# Designing a minibinder against cingulin

The target is cingulin from Streptococcus, possibly a single domain: MKADKSEKERQALYEKILKVDQKEDEFMTMKRQYEISLANFATDFQYLTTRMEHLLYEHPQSSAALSRDLSETQYLNRQVKNYVDVQMDELGKLSRQTRKTMEEEREKLTKERNSLPWE

The starting binder: MSFEEIVEAGLKALRIFVKVFLTDEEGEEASVKFIRALKKELSEEEYKAIEPFIEELESMAERLNKPKKRR

In silico complex, binder last:
């Protein structure tokens, strides 16, 4: 039964294609979760620096000391925001590379599957 | 402790947090380095005075939960 050999091999390749789709879905879920956690991290850090700035304004201190401490607080918040922006950009690049690799693998497996004899 | 001493300890903690957690290091190693650096830079009195703030920073880093590294 020649169709039985090709049928099993065709099914195995189909299952590999489904695995590629599953891995892509898992990656996109992880990407989305990380994007949310990055946004939350930036927001939470800014909340902390805002609390620090309120404390600085509530208590008497020299103009020089206030200016220095505010500048450092703002600088640290900027570093965190820059970190988050870089991570978002790198994740975007990784996402595009990953999806392209998955598409190529899917196409290769599809062509291999389509090349099998029908008998 | 004076207000100014508490604020300066808090700013040191923020600076150390940014330095340690925003590098390529992850997870348990970063947390250990963070606490070690804090104890090196802060007196015991300063550390205790801002301990709830330190705990907030650690919790925030934990929630970031980076995806698993590629092998």
């Amino acid at each position: 039964m020649k169709a039985d050999k090709s049928e099993k091999e065709r099914q195995a390749l189909y299952e590999k294609i489904l695995k590629v789709d599953q891995k892509e879905d898992e990656f996109m879920t992880m990407k989305r979760q990380y994007e949310i956690s990055l946004a939350n991290f930036a927001t939470d850090f800014q909340y902390l620096t805002t609390r620090m700035e309120h404390l600085l304004y509530e208590h008497p201190q020299s103009s020089a000391a206030l200016s220095r401490d505010l500048s450092e607080t703002q600088y640290l918040n900027r570093q965190v925001k820059n970190y988050v922006d870089v991570q978002m950009d790198e994740l975007g690049k990784l996402s595009r590379q990953t999806r392209k690799t998955m598409e190529e693998e899917r196409e290769k497996l599809t062509k291999e599957r389509n090349s099998l004899p029908w008998e | 402790m004076s207000f100014e001493e508490i604020v300066e300890a808090g700013l040191k903690a923020l600076r150390i947090f940014v330095k340690v957690f925003l590098t390529d290091e992850e997870g348990e190693e970063a947390s250990v380095k963070f606490i070690r650096a804090l104890k090196k830079e802060l007196s015991e009195e300063e550390y205790k005075a801002i301990e709830p703030f330190i705990e907030e920073l650690e919790s925030m880093a934990e929630r970031l939960n980076k995806p698993k590294k590629r092998r």

All structures and binding effects here are computed rather than measured, and could be mistaken.

Mutant 1. In binder helix 3, R63 forms a salt bridge with target D44, and N65 grazes target Y34. Is R63K+N65S, written here as R63→K + N65→S, bad news for binding? Result: Yes, predicted binding suffers, so the starting design remains the baseline. K63 only brushes target S37 and D44, while S65 still grazes Y34. The lost bridge may contribute, but the replacements cannot be judged separately.

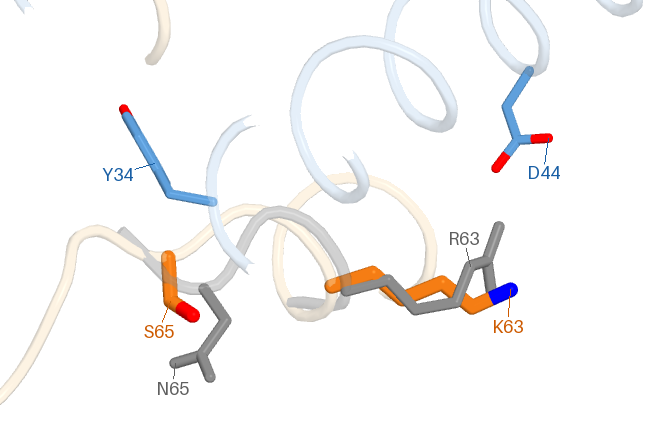
R63→K + N65→S near target Y34 and D44, with old side chains gray, new ones orange and target residues blue. In every panel, a dashed line is a polar contact in that particular model; the description keeps to bonds found in a majority of the models.

Mutant 2. G10 in helix 1 grazes target M52. In helix 3, E56 pairs with target R51, K66 rests on target Y34, and R70 has no steady partner. Would dropping G10→L + E56→D + K66→Y + R70→E mean missing a better binder? Result: No, modelled binding declines. L10 packs against M52, D56 keeps the salt bridge and E70 brushes target M30, but Y66 leaves Y34. Binder K68 picks up that ring, so the contacts offer no clear explanation.

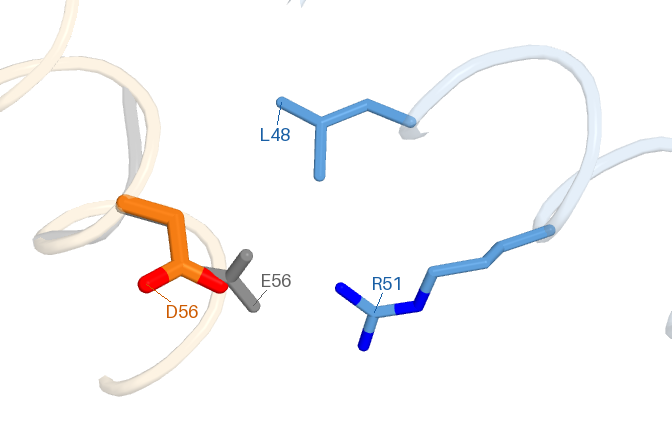
E56→D beside target L48 and R51.

Mutant 3. In helix 1, F3 lies against target L55 and H59, and F17 against target F41 and F45. Does F3→V + F17→L improve binding? Result: No, predicted binding falls. V3 keeps only H59 and L17 only F45, while binder L57 loses target L48. Smaller side chains may cover this hydrophobic surface less well, despite new packing by binder V7 and F53.

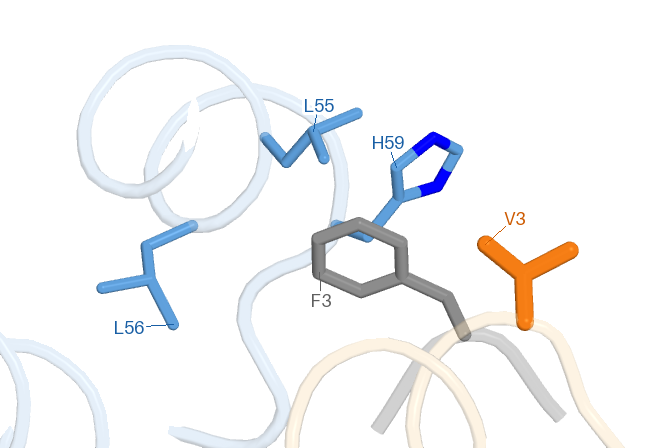
F3→V with target L55, L56 and H59.

Mutant 4. How does F3→L + F17→L + E56→D + K66→Q fare? It changes the same two phenylalanines, the bridge to target R51 and the contact with target Y34. Result: It fares far worse in the prediction. No reliable pose emerges, so there are no new contacts to interpret. Trimming several interface residues together may cost too much.

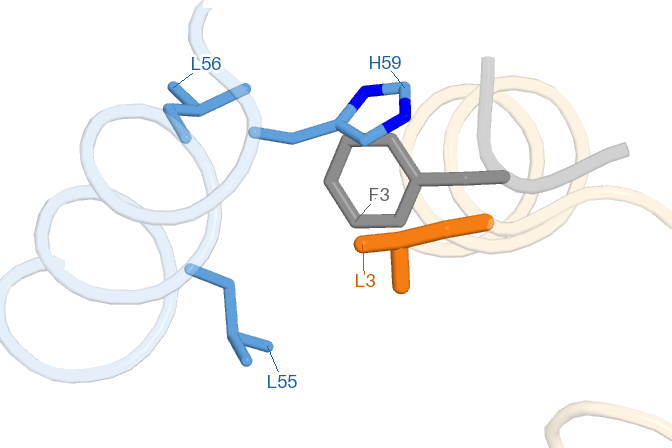
F3→L with target L55, L56 and H59.

Mutant 5. V18 in helix 1 nestles against target F45, L76 and Q79, and M60 in helix 3 against target F41, D44, F45 and L48. How does V18→Y + M60→W compare with the baseline? Result: It is predicted to underperform badly, and its placement is uncertain. Both positions are already well surrounded, so large rings plausibly crowd the interface.

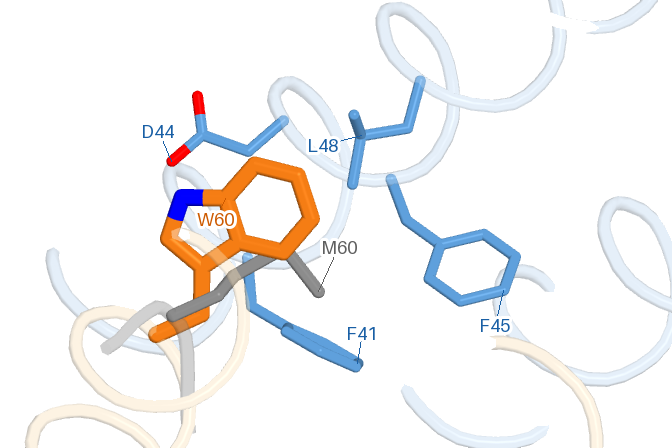
M60→W among target F41, D44, F45 and L48.

Mutant 6. In helix 1, L11 touches target D69 and L14 touches target F45. Could L11→P + L14→V weaken the interaction? Result: Yes, the model suggests a large loss and finds no convincing binding mode. Proline interrupts a helix's backbone hydrogen bonds, and valine suits helices less than leucine, so helix 1 itself may be disrupted.

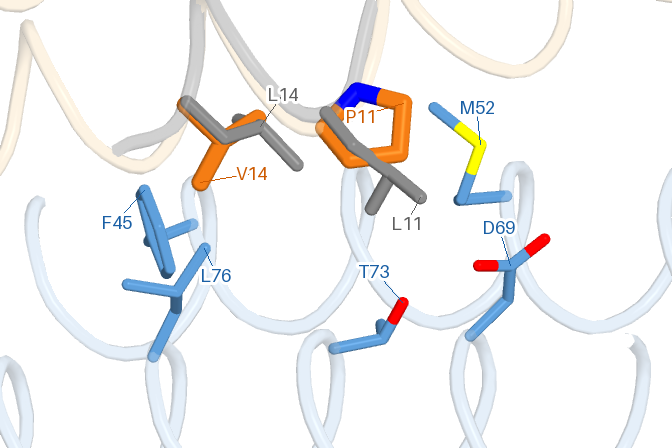
L11→P + L14→V laid onto the earlier design's pose, with target F45, M52, D69, T73 and L76.

Mutant 7. Early in helix 1, E4 skims target Q61 and V7 sits on target L56. Is E4→S + V7→I bad news? Result: No, predicted binding rises, and this becomes the baseline. S4 settles against Q61, while I7 spans target L55, L56 and H59. Binder F3 gives up L55, but L14 gains target M52. Isoleucine's extra carbon probably fills this patch better, though serine may share the credit.

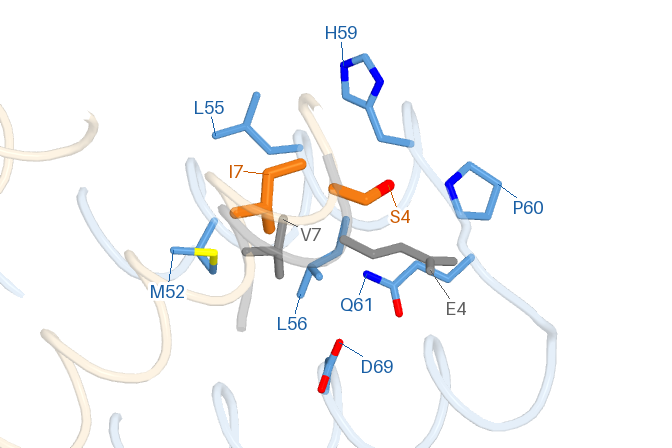
E4→S + V7→I near target L55, L56, H59 and Q61.

Mutant 8. In helix 3, L64 meets target S37, L38 and F41, while R70 is unengaged. Would skipping L64→M + R70→Y mean missing a better binder? Result: No, expected binding is about the same, and the baseline stays. M64 keeps L38 and F41 but loses S37, and Y70 reaches target L94. Methionine seems a reasonable hydrophobic stand-in.

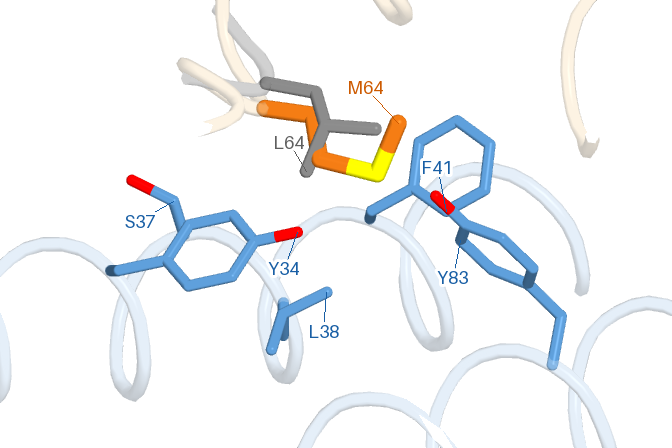
L64→M with target Y34, S37, L38, F41 and Y83.

Mutant 9. F17 covers target F41 and F45, and P67 in helix 3 touches target M30 and Y34. Does F17→L + P67→V improve on the baseline? Result: No, predicted binding is on a par, so neither is kept. This time L17 holds both rings, while V67 touches Y34 and target S37. Leucine at 17 looks tolerable here, suggesting it was not solely responsible for the earlier declines.

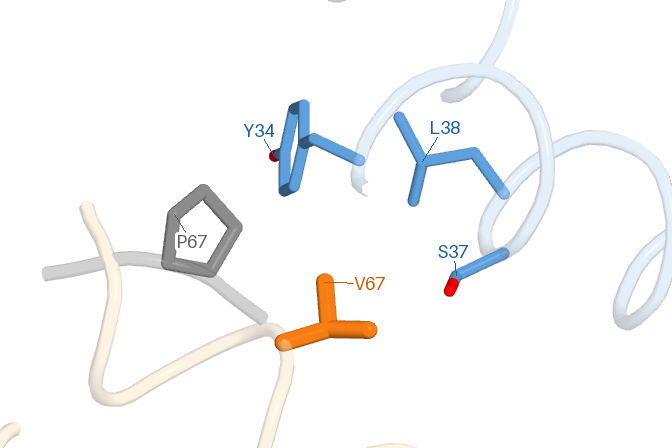
P67→V near target Y34, S37 and L38, with the old binder laid onto the new pose.

Mutant 10. E8 in helix 1 sits near the like charge of target D69, and L57 in helix 3 rests on target L48. How does E8→I + L57→Y fare? Result: Far worse, by prediction. I8 finds no lasting partner, Y57 still touches L48, and binder S4 loses target Q61. Removing repulsion should help, so tyrosine's bulk is a suspect, but the contacts do not settle it.

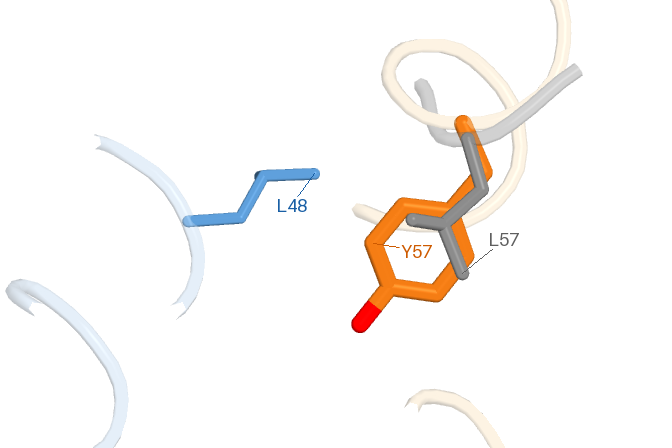
L57→Y beside target L48.

Mutant 11. In helix 3, F53 grazes target L48 and M52, L64 meets target S37, L38 and F41, P67 touches target M30 and Y34, and R70 is free. How does F53→Y + L64→N + P67→Q + R70→Y measure up? Result: It is computed to fall well below the baseline. Y53 packs more closely, Q67 touches Y34 and S37, and Y70 stays free, but N64 merely brushes L38. A short polar residue in that hydrophobic site is the likeliest cause.

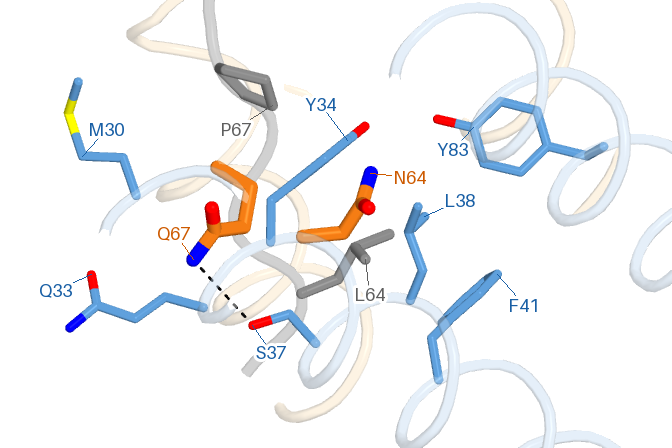
L64→N + P67→Q near target M30, Y34, S37, L38 and F41.

Mutant 12. E8 still faces target D69, and R71, in the binder's terminal loop, holds nothing steadily. Could E8→Q + R71→L weaken the interaction? Result: Unlikely; the prediction is stronger binding, making this the baseline. Q8 hydrogen-bonds to D69 and touches target Q61, while L71 packs against target F27, M30 and Y34. Relieving repulsion and adding a hydrophobic anchor could both help.

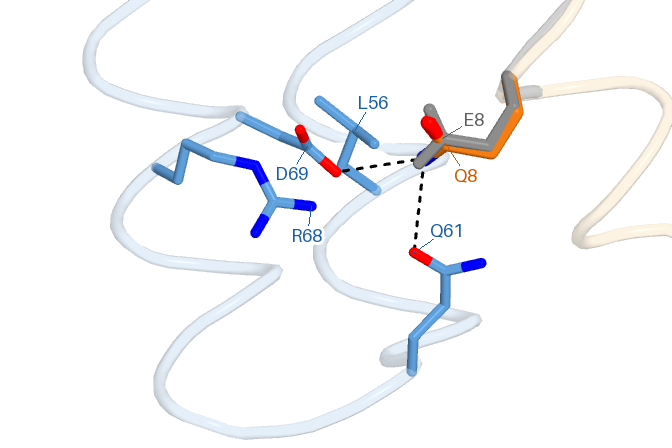
E8→Q with target L56, Q61, R68 and D69.

Mutant 13. Binder F21 (helix 1), L38 (helix 2) and K69 (helix 3) lack steady target contacts, while P67 rests on target Y34. Is F21→L + L38→A + P67→T + K69→S bad news? Result: No, modelled binding rises, and all four carry forward. L21 reaches target F41 and Y83. T67 packs against target Q33, Y34 and S37, hydrogen-bonding to the last. A38 and S69 stay unengaged, so L21 and T67 are the likelier contributors.

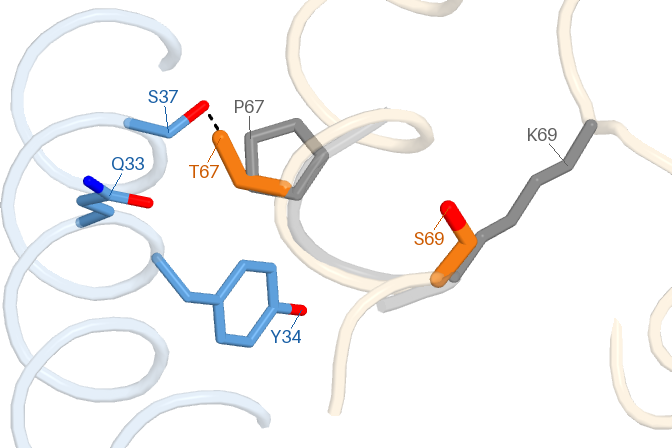
P67→T + K69→S near target Q33, Y34 and S37.

Mutant 14. F3 leans on target H59, while R70 now touches target M30 and hydrogen-bonds to target Q33. Would passing over F3→Y + R70→S mean missing a better binder? Result: No, predicted binding barely changes, and the baseline stands. Y3 keeps H59, and S70 keeps M30 without the hydrogen bond, which may therefore be dispensable.

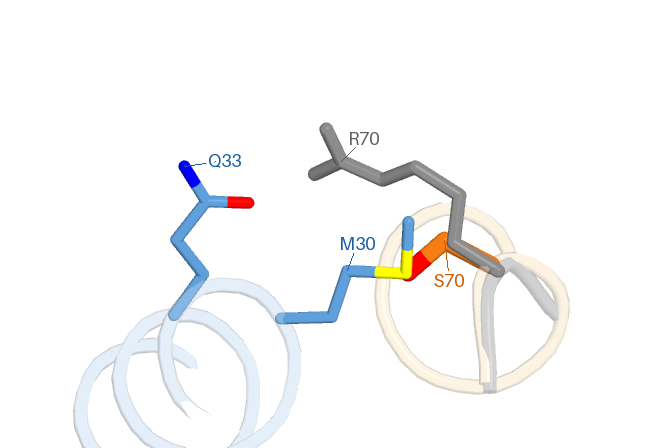
R70→S beside target M30 and Q33.

Mutant 15. F53 now packs against target L48 and M52, and R63 pairs with target D44. Does F53→Y + R63→Q improve binding? Result: No, computed binding is level, so the baseline is unchanged. Y53 keeps both contacts and hydrogen-bonds to the backbone of L48, while Q63 only skims target S37. The new bond may offset the lost bridge, or both may matter little.

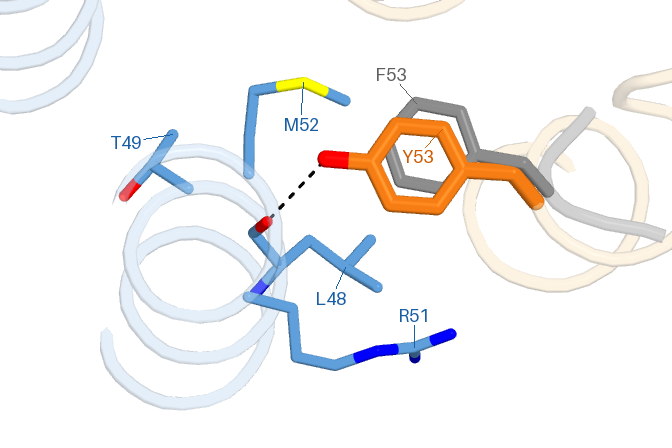
F53→Y with target L48, T49, R51 and M52.

Mutant 16. V18 touches target F45, L76 and Q79; F53, target L48 and M52; L57, target F45 and L48; and R63, target D44. How does V18→W + F53→I + L57→A + R63→N fare? Result: Worse, the model predicts. W18 trades F45 for target Y75, I53 only grazes target R51 and M52, and A57 and N63 lose contact. Thinner packing around F45 and L48 probably hurts.

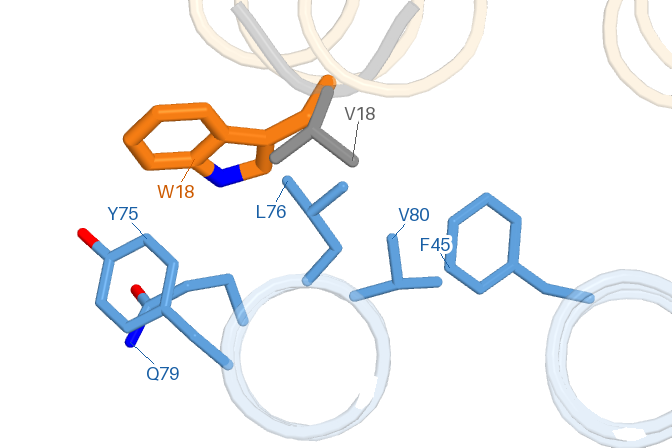
V18→W with target F45, Y75, L76, Q79 and V80.

Mutant 17. F3 touches target H59, S4 hydrogen-bonds to target Q61, F17 covers target F41 and F45, and L64 meets target Y34, S37, L38 and F41. How does F3→W + S4→K + F17→Q + L64→Y compare? Result: It is expected to underperform the baseline. W3 and Q17 keep their partners and Y64 hydrogen-bonds to target Y34 and Y83, but K4 loses Q61. That loss, or polar glutamine against two aromatic rings, may outweigh the gains.

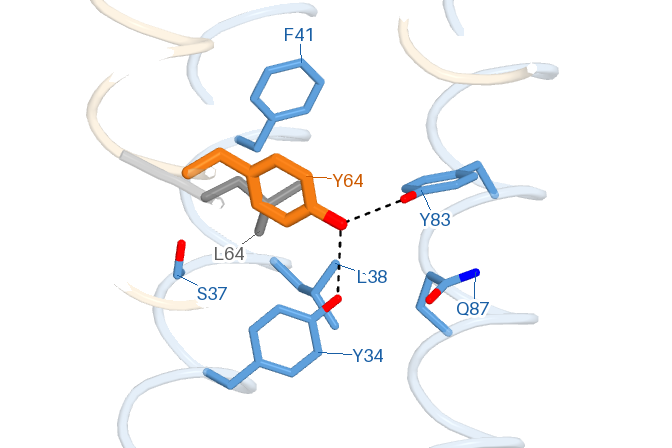
L64→Y with target Y34, S37, L38, F41, Y83 and Q87.

The best design is mutant 13, which carries E4→S + V7→I + E8→Q + F21→L + L38→A + P67→T + K69→S + R71→L. It is predicted to bind far better than the start, with a confidently modelled interface.

Its sequence: MSFSEIIQAGLKALRIFVKVLLTDEEGEEASVKFIRAAKKELSEEEYKAIEPFIEELESMAERLNKTKSRL

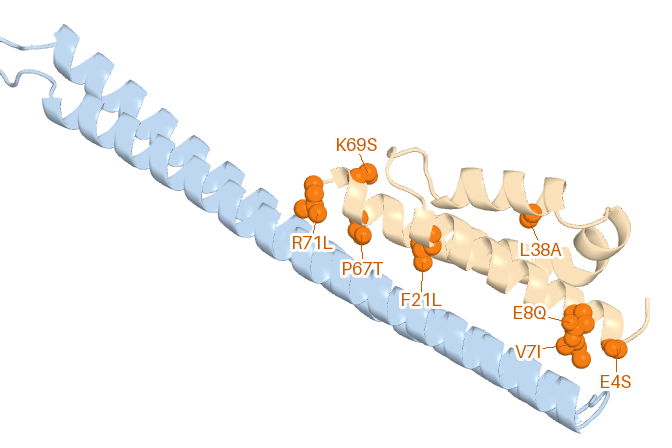
The final complex, with the target pale blue, the binder pale orange and side chains that differ from the start as orange spheres.

The predictions favor hydrophobic coverage of target F41, F45, L48 and M52 by binder L14, F17, V18, L21, F53, L57 and M60, with L64 against target L38 and F41. At the ends of the interface, they favor isoleucine at binder position 7 against target L55 and L56, and leucine at 71 against target F27, M30 and Y34.

Around the edge, the favored design uses neutral hydrogen-bonders: S4 for target Q61, Q8 for target D69 and T67 for target S37. It also keeps salt bridges from R15, E56 and R63 to target E72, R51 and D44, though the last appears replaceable.

The models lean against proline within helix 1, large rings at binder positions 18, 57 and 60, a small polar residue at 64, and an acid facing target D69. Since replacements always came in groups, each of these preferences is an inference.